# Minibinder replacements against a LysR family substrate-binding domain

A phenylalanine on a loop is the most distinctive residue of this site, lying between a short, largely nonpolar helix and a stretch rich in acidic side chains. The target is a LysR family substrate-binding domain-containing protein from Actinomycetes, and the sequence may represent a single domain. The binder has 70 residues and meets the site with two helices.

Target sequence: MSGFAPDALRVGYVPGVIVSKWERVWGERFPGSPLELIGVPQADQETALRAGRVDMCFVRLPIEREGMHAIPLYREVPVVVVPKDHPISLFEEVTRADLADERIQDADDIDALADTVALVAAVSGAAIMPQSLARLHHRRDLTYRPVTDAPDTEIALAWLIDNTTETVEEFIGIVRGRTARSSRSSRSEAVEPQRKSKRPVAGGKKGPANRARPRRRR

Starting binder: MDLREFREKLRAFIEYFRRELRRIRFAPSMSPEERREILREEIALALRKLGRAIRRLIAELEEERRRRRR

A model of the two together, with the target as the first chain:
Amino acid sequence: MSGFAPDALRVGYVPGVIVSKWERVWGERFPGSPLELIGVPQADQETALRAGRVDMCFVRLPIEREGMHAIPLYREVPVVVVPKDHPISLFEEVTRADLADERIQDADDIDALADTVALVAAVSGAAIMPQSLARLHHRRDLTYRPVTDAPDTEIALAWLIDNTTETVEEFIGIVRGRTARSSRSSRSEAVEPQRKSKRPVAGGKKGPANRARPRRRR
Amino acid sequence: MDLREFREKLRAFIEYFRRELRRIRFAPSMSPEERREILREEIALALRKLGRAIRRLIAELEEERRRRRR
Repeated sequence: MSGFAPDALRVGYVPGVIVSKWERVWGERFPGSPLELIGVPQADQETALRAGRVDMCFVRLPIEREGMHAIPLYREVPVVVVPKDHPISLFEEVTRADLADERIQDADDIDALADTVALVAAVSGAAIMPQSLARLHHRRDLTYRPVTDAPDTEIALAWLIDNTTETVEEFIGIVRGRTARSSRSSRSEAVEPQRKSKRPVAGGKKGPANRARPRRRR
Repeated sequence: MDLREFREKLRAFIEYFRRELRRIRFAPSMSPEERREILREEIALALRKLGRAIRRLIAELEEERRRRRR
């Protein structure tokens, strides 16, 4: 990665962060500039930046901010993961009081949640974690519900102040919004209508989901 | 308020806890006394969970009734 003409931008991401859209947009806008996406355990998120193993990282706050920029991107809803037939799934959301007699498994170590969900399934327990991690560790025998009085978490894009290169700034632009500046539009965010498809192009998020898209033949 | 929905949810809680009690398994090395103690604790726990579920369902009925009377 040294002086070779296009040094790859190395971007880390902690468990639960989905980066594929940004990778695709980067490749479309900067096809000659390599991007390397590197999964990083949450326990290493700050170390990876400070040791120079990545140029930027999607982190789960909080982090030590000394010498570091961080841009909050989105919040993650806390959920309780339970067996699929657990009757709390009859409620749209629950509180911690609703869970007081459940066997709550320790879920503090984000990097161990695959083992945690396996344990929930094996002993019919429960575990509270960010929704993104409940999705990442999905199992057919489990489900989850929001916990309204548990703390949420927040994902941010972080990098060292001293490593704010032009390439870093280009990536920031992609993540914040597709435009050079603001995400004025905010509207292109996926979901909505941008695709809104006024132009049937609906491909976008629209499209992707796609495979399941029922080409109904009929 | 809809008592039918209350009854359906209550039945689901009862059925779930009945299934959970039937799933209890004991390590082969566990003594009969230990097995009885574990079972007693699991039954007591299931009854506490059912009581909590009933209270939550009753609270939802009361909340719905209050909302309609405003």

All structures and binding outcomes here are computed, and none has been tested experimentally. A script chooses the replacements, and each mutant is built on and compared with the parent, the best design up to that point. Replacements are always in the binder, and the contact partners named for them belong to the target.

## 1. p.Ala12Arg, p.Tyr16Ile and p.Arg19Lys

In helix 1, Ala12 grazes target Pro87 and Leu90, Tyr16 rests against Asp85, His86 and Pro87, and Arg19 forms a salt bridge with Asp85. Examined together, the three replacements are predicted to reduce binding.

The mutant cannot be placed reliably on the target, so its contacts are unknown. Loss of the broad tyrosine ring is a plausible cause, but the replacements cannot be separated. The parent stands.

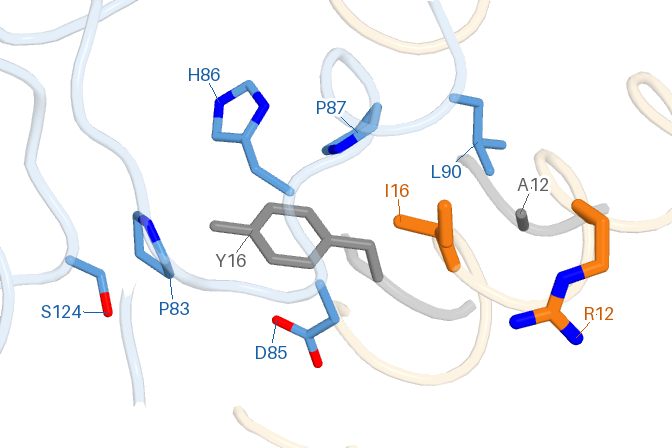
Binder p.Tyr16Ile and p.Ala12Arg near target Asp85, His86, Pro87 and Leu90, with old side chains gray, new ones orange and target residues blue. In every panel, a dashed line is a polar contact in that particular model; the text follows the consensus of the predictions, so the two can differ.

## 2. p.Tyr16Gln, p.Arg19Tyr and p.Glu20Gln

Tyr16 covers target Asp85 to Pro87, Arg19 pairs with Asp85, and Glu20 just reaches Ser124. With these replacements, predicted affinity falls sharply.

No dependable complex emerges. The mutant gives up both the ring at position 16 and the positive charge facing target Asp85, and either loss could contribute. It is discarded.

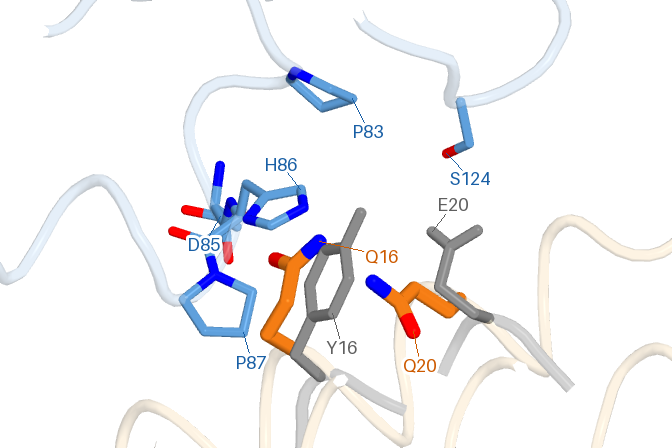
Binder p.Tyr16Gln and p.Glu20Gln near target Asp85, His86, Pro87 and Ser124.

## 3. p.Tyr16Lys

A single change is made to the tyrosine lying over target Asp85, His86 and Pro87. The predicted outcome is a large decline in binding.

The binding mode becomes uncertain, and the parent is kept. Lysine could in principle pair with target Asp85, but it has no flat face to lay against histidine and proline. Isoleucine and glutamine also lack one, which suggests that this position needs an aromatic ring.

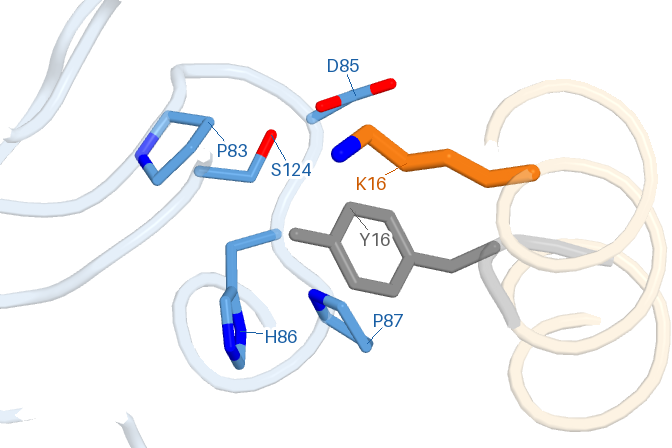
Binder p.Tyr16Lys, laid onto the parent's pose, near target Asp85, His86 and Pro87.

## 4. p.Glu20Arg

Glu20 makes only glancing contact with target Ser124. The binder bearing arginine here is expected to hold the target less well than the parent.

Its placement is unresolved, and so faint an original contact does not explain the loss. Extra positive charge beside the binder's own Arg19 and Arg23 may be unfavorable. The replacement is dropped.

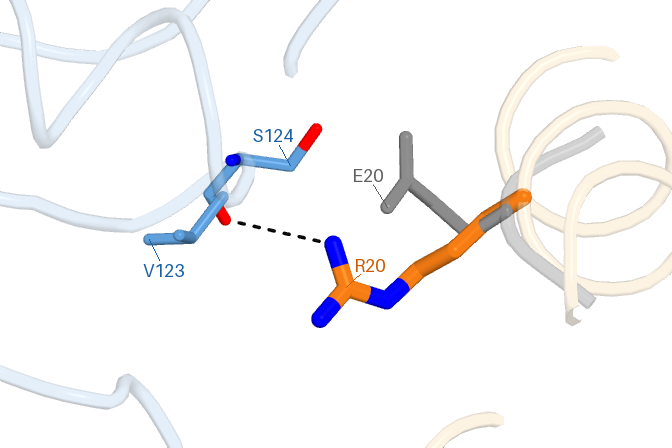
Binder p.Glu20Arg near target Val123 and Ser124.

## 5. p.Arg52Phe

Arg52, in helix 2, hydrogen-bonds to the backbone of target Ala97, lies against Asp98 and forms a salt bridge with Asp101. Phenylalanine pushes predicted binding downward.

No trustworthy pose is obtained, and the parent remains. A ring with neither charge nor hydrogen-bond donors is probably a poor match for this acidic surface.

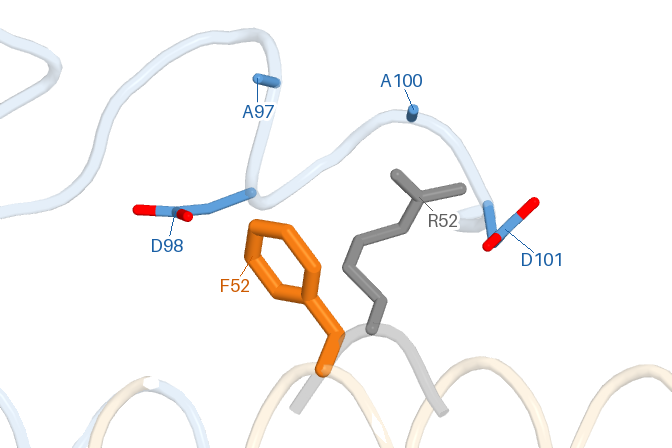
Binder p.Arg52Phe near target Ala97, Asp98 and Asp101.

## 6. p.Arg56His

Arg56 lies along target Phe91 and Asp98, forms a salt bridge with the latter and hydrogen-bonds to the Glu93 backbone. The prediction for histidine is reduced binding.

The mutant has no well-defined position on the target and is set aside. Histidine is shorter and mostly neutral, so it probably cannot reach these polar partners or supply the charge.

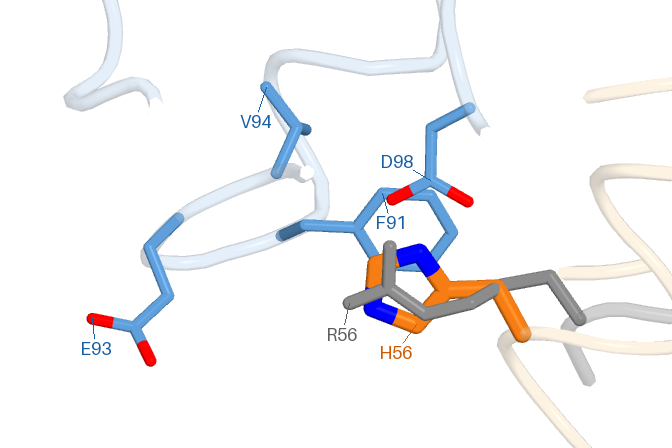
Binder p.Arg56His near target Phe91, Glu93, Val94 and Asp98.

## 7. p.Glu20Asn

Glu20 sits at the edge of the interface, brushing target Ser124. With asparagine in its place, affinity is expected to stay about level.

Asn20 makes no lasting contact with the target. In this parent, a small neutral residue apparently costs little where arginine is unfavorable. The parent is retained.

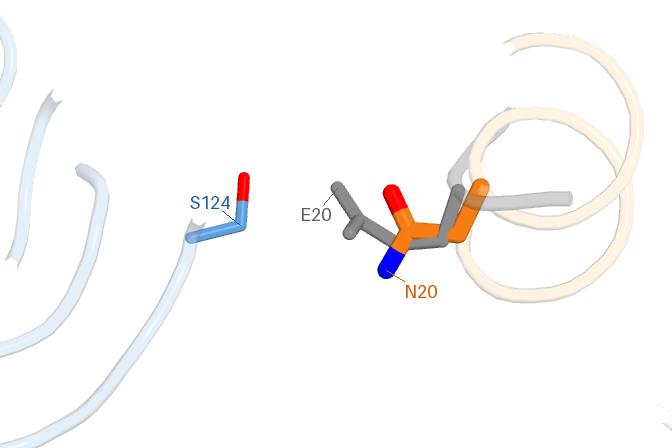
Binder p.Glu20Asn near target Ser124.

## 8. p.Ala53Tyr

The change falls on Ala53 in helix 2, which has no persistent target contact. The computed outcome is a large improvement in binding.

Tyr53 nestles against target His86, Pro87 and Ile88 and hydrogen-bonds to Glu102. Binder Arg48 also gains close contact with target Asp101. The ring probably fills space that alanine leaves empty, while its hydroxyl suits the polar rim. This mutant becomes the parent.

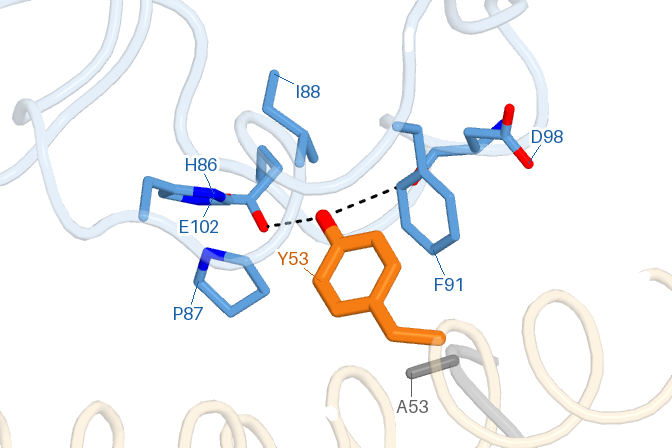
Binder p.Ala53Tyr among target His86, Pro87, Ile88, Phe91 and Glu102.

## 9. p.Lys9Glu, p.Phe17Asn and p.Glu20Gly

In the new parent, Lys9 leans on target Leu90 and hydrogen-bonds to its backbone, Phe17 touches Pro87, and Glu20 now hydrogen-bonds to Ser124. The binder bearing all three replacements is predicted to bind far worse than the parent.

No reliable arrangement is found. Charge reversal, loss of a ring and a helix-weakening glycine are all possible causes, and none is isolated. The mutant is discarded.

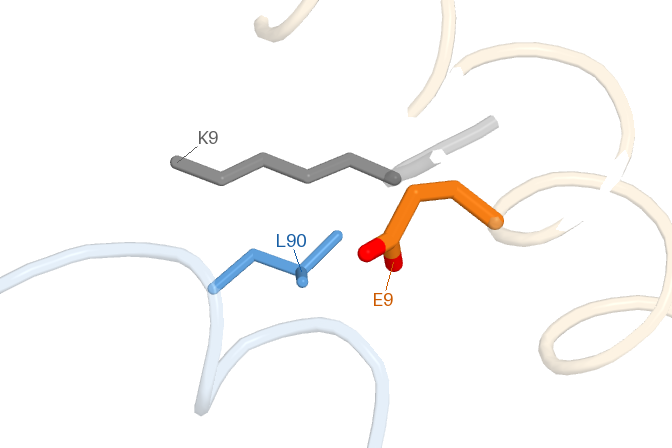
Binder p.Lys9Glu near target Leu90.

## 10. p.Phe13Tyr and p.Glu20Ala

Phe13 sits against target Pro87, Leu90 and Phe91, while Glu20 hydrogen-bonds to Ser124. The pair of replacements drives predicted binding steeply downward.

Tyr13 keeps the same partners, whereas Ala20 loses hold of the target. A hydroxyl may be costly on this nonpolar patch, or the Ser124 bond may matter in this parent. The contacts do not settle which, and neither replacement is kept.

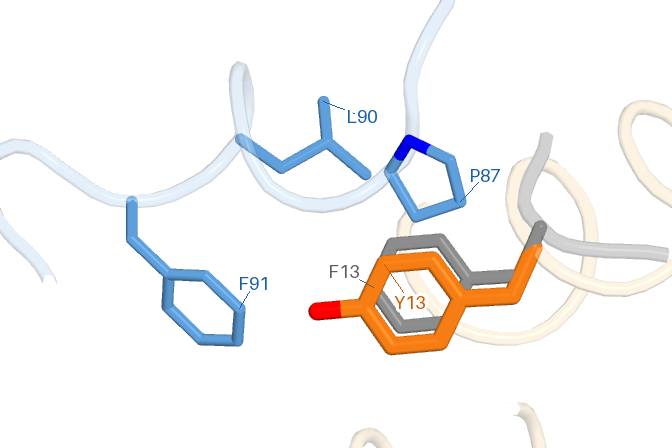
Binder p.Phe13Tyr near target Pro87, Leu90 and Phe91.

## 11. p.Phe13Lys, p.Arg19Phe and p.Arg56Lys

Phe13 covers target Pro87, Leu90 and Phe91, Arg19 pairs with Asp85, and Arg56 engages Phe91, the Glu93 backbone and Asp98. Taken together, the replacements are predicted to reduce binding greatly.

The complex is too uncertain to yield contacts. Putting a charge on the nonpolar patch and removing the partner of target Asp85 are chemically harsher than exchanging arginine for lysine, but blame cannot be assigned. The parent stands.

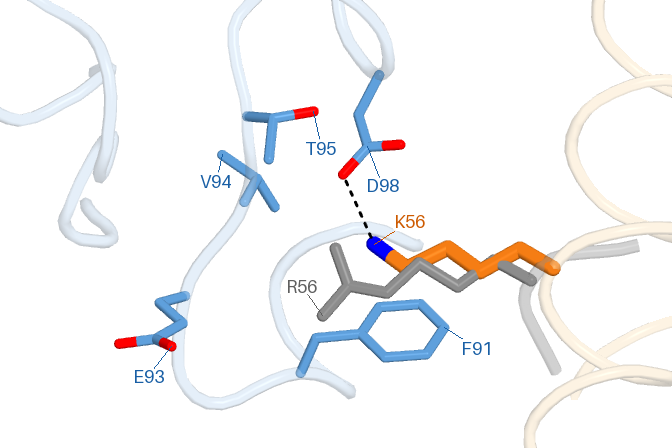
Binder p.Arg56Lys near target Phe91, Glu93, Val94 and Asp98.

## 12. p.Lys9Ser

Lys9 contacts both the side of target Leu90 and, through a hydrogen bond, its backbone. With serine, predicted affinity stays roughly where it is.

Ser9 only skims Leu90, and the binder shifts on the target. The lysine contacts seem dispensable, although the shift complicates the comparison. Serine is not carried forward.

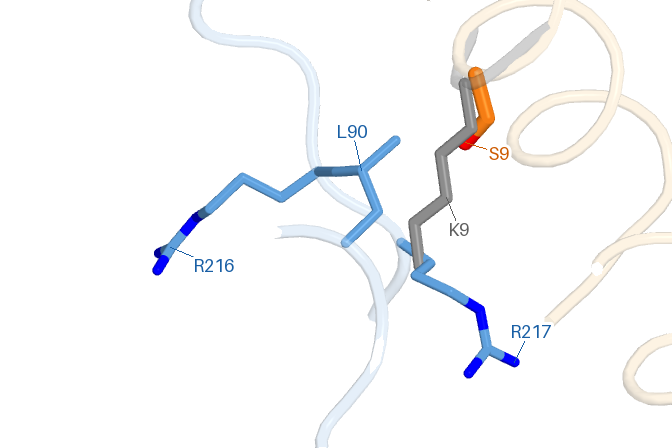
Binder p.Lys9Ser, with the parent laid onto the new pose, near target Leu90, Arg216 and Arg217.

## 13. p.Leu45Tyr

The change is to Leu45 in helix 2, which rests on target Asp101. The modelled outcome is essentially no change in binding.

Tyr45 lies against target Arg103 and hydrogen-bonds to its backbone, but binder Arg48 loses its close packing with Asp101. Gain and loss may cancel, and the parent is retained.

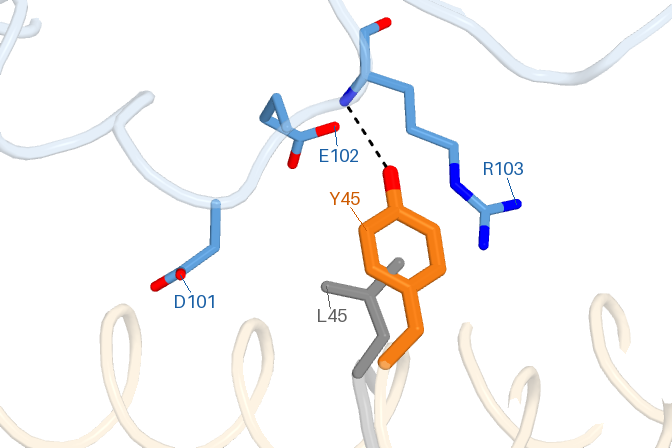
Binder p.Leu45Tyr near target Asp101, Glu102 and Arg103.

## 14. p.Arg23Ser, p.Lys49Val and p.Arg56Val

Arg23 lightly touches target Ser124, and Lys49 lies across Asp101 and Glu102, forming a salt bridge with the latter. Arg56 engages Phe91, Glu93 and Asp98. The binder bearing these replacements is expected to bind much more weakly than the parent.

It finds no credible pose and is dropped. The short replacements probably lack the reach and charge for the acidic stretch, and valine is also a poor helix former. Their individual effects are unknown.

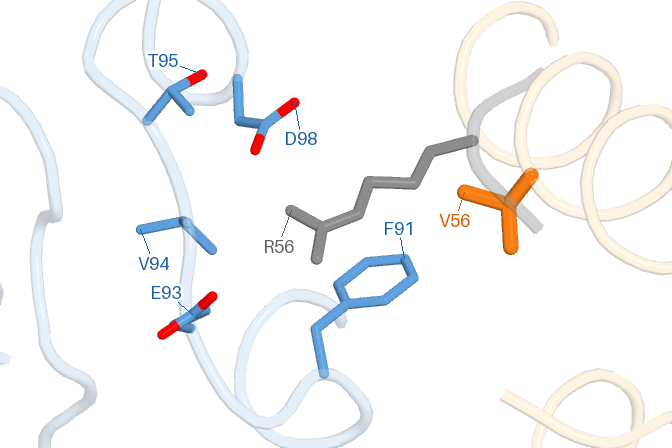
Binder p.Arg56Val, laid onto the parent's pose, near target Phe91, Glu93, Val94 and Asp98.

## 15. p.Phe17Tyr and p.Leu45Tyr

Phe17 touches target Pro87, and Leu45 rests on Asp101. Together, the two tyrosines push predicted binding upward.

Tyr17 keeps the Pro87 contact, and Tyr45 again meets target Arg103 and bonds to its backbone. Because p.Leu45Tyr alone is neutral, the gain seems to need Tyr17, by itself or in combination, although its unchanged contact does not show why. Both replacements enter the parent.

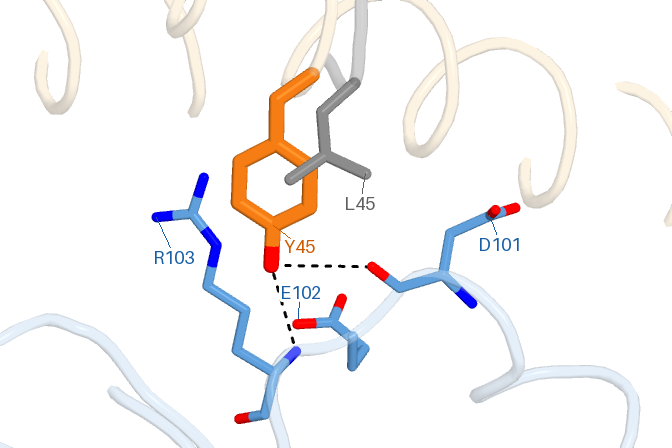
Binder p.Leu45Tyr near target Asp101, Glu102 and Arg103.

## 16. p.Glu41Arg, p.Lys49Met and p.Arg56Lys

Glu41 has no regular target partner. Lys49 spans target Asp101 and Glu102, with a salt bridge to the latter, and Arg56 contacts Phe91, the Glu93 backbone and Asp98. The prediction for this combination is enhanced binding.

Lys56 preserves the arginine's interactions and adds contact with target Val94, while binder Leu57 gains contact with Phe91. Met49 stays against Asp101 and Glu102 without the salt bridge, and Arg41 comes near the like charge of target Arg103. Closer nonpolar packing may outweigh these electrostatic costs, but no single replacement can be credited. The result also suggests that lysine at 56 is not the main fault in mutant 11. All three replacements are carried forward.

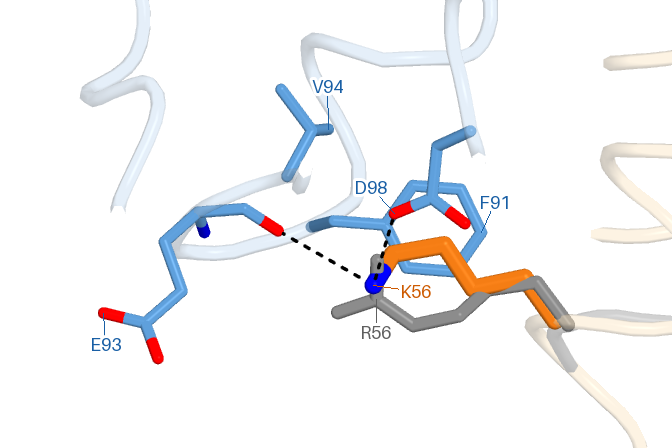
Binder p.Arg56Lys near target Phe91, Glu93, Val94 and Asp98.

## 17. p.Phe13Ile

Phe13 lies on target Pro87, Leu90 and Phe91. With isoleucine here, affinity is predicted to remain about the same.

Ile13 keeps Pro87 and Leu90 but not Phe91, and binder Tyr53 also loses contact with that target ring. Nonpolar character may matter more than aromaticity here, consistent with the poor showing of the tyrosine and lysine mutants, although both carry other replacements. The parent is retained.

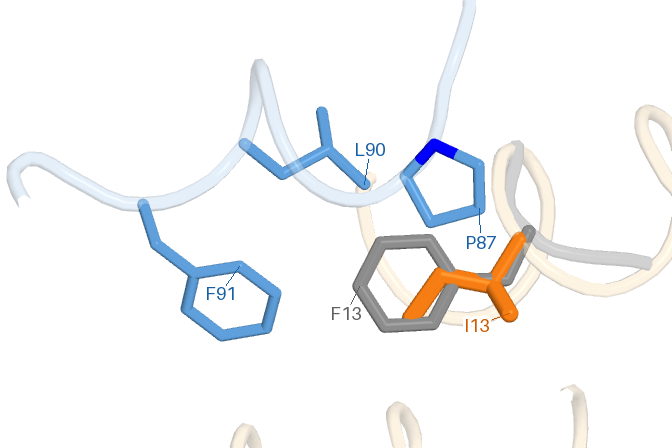
Binder p.Phe13Ile near target Pro87, Leu90 and Phe91.

## The resulting design

The best design is mutant 16, which carries p.Phe17Tyr, p.Glu41Arg, p.Leu45Tyr, p.Lys49Met, p.Ala53Tyr and p.Arg56Lys. Its interface is modelled with confidence, and it is predicted to bind far better than the starting binder.

Final binder: MDLREFREKLRAFIEYYRRELRRIRFAPSMSPEERREILRREIAYALRMLGRYIRKLIAELEEERRRRRR

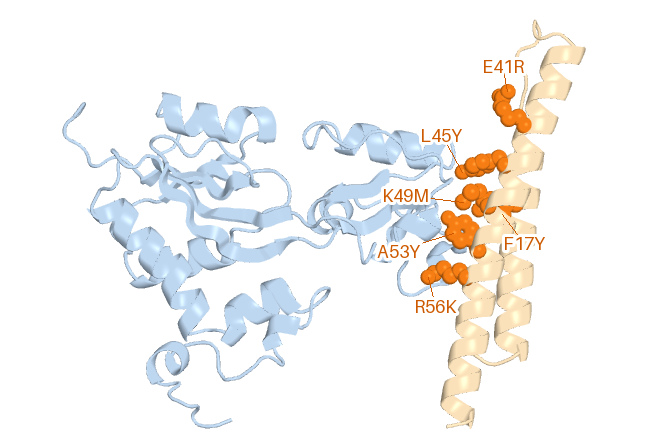
The whole final complex, with the target pale blue, the binder pale orange and side chains that differ from the start as orange spheres.

## What the target wants from a binder

Around target His86 to Phe91, the predictions favor broad, close-fitting side chains. The clearest gain comes from tyrosine at binder position 53, which covers His86, Pro87, Ile88 and Phe91 and bonds to Glu102. Binder position 16 favors its tyrosine, and position 13 accepts phenylalanine or isoleucine. Tyrosines at 17 and 45 are favored as a pair.

Along the acidic stretch, the predictions favor long, positively charged binder residues: arginine at 52 for target Asp101 and the Ala97 backbone, and arginine or lysine at 56 for Asp98 and the Glu93 backbone. Binder position 49 can do without its charge when methionine maintains the contact, at least alongside the other replacements of mutant 16. The final model also pairs binder Arg19 with target Asp85, Glu42 with Arg103 and Arg48 with Asp101, although none of these is tested alone.

The predictions disfavor removing the ring at binder position 16, placing arginine at 20, and putting short or neutral residues in place of the basic ones at 52 and 56. Polar side chains at 13 are also suspect, though that evidence comes only from combined replacements.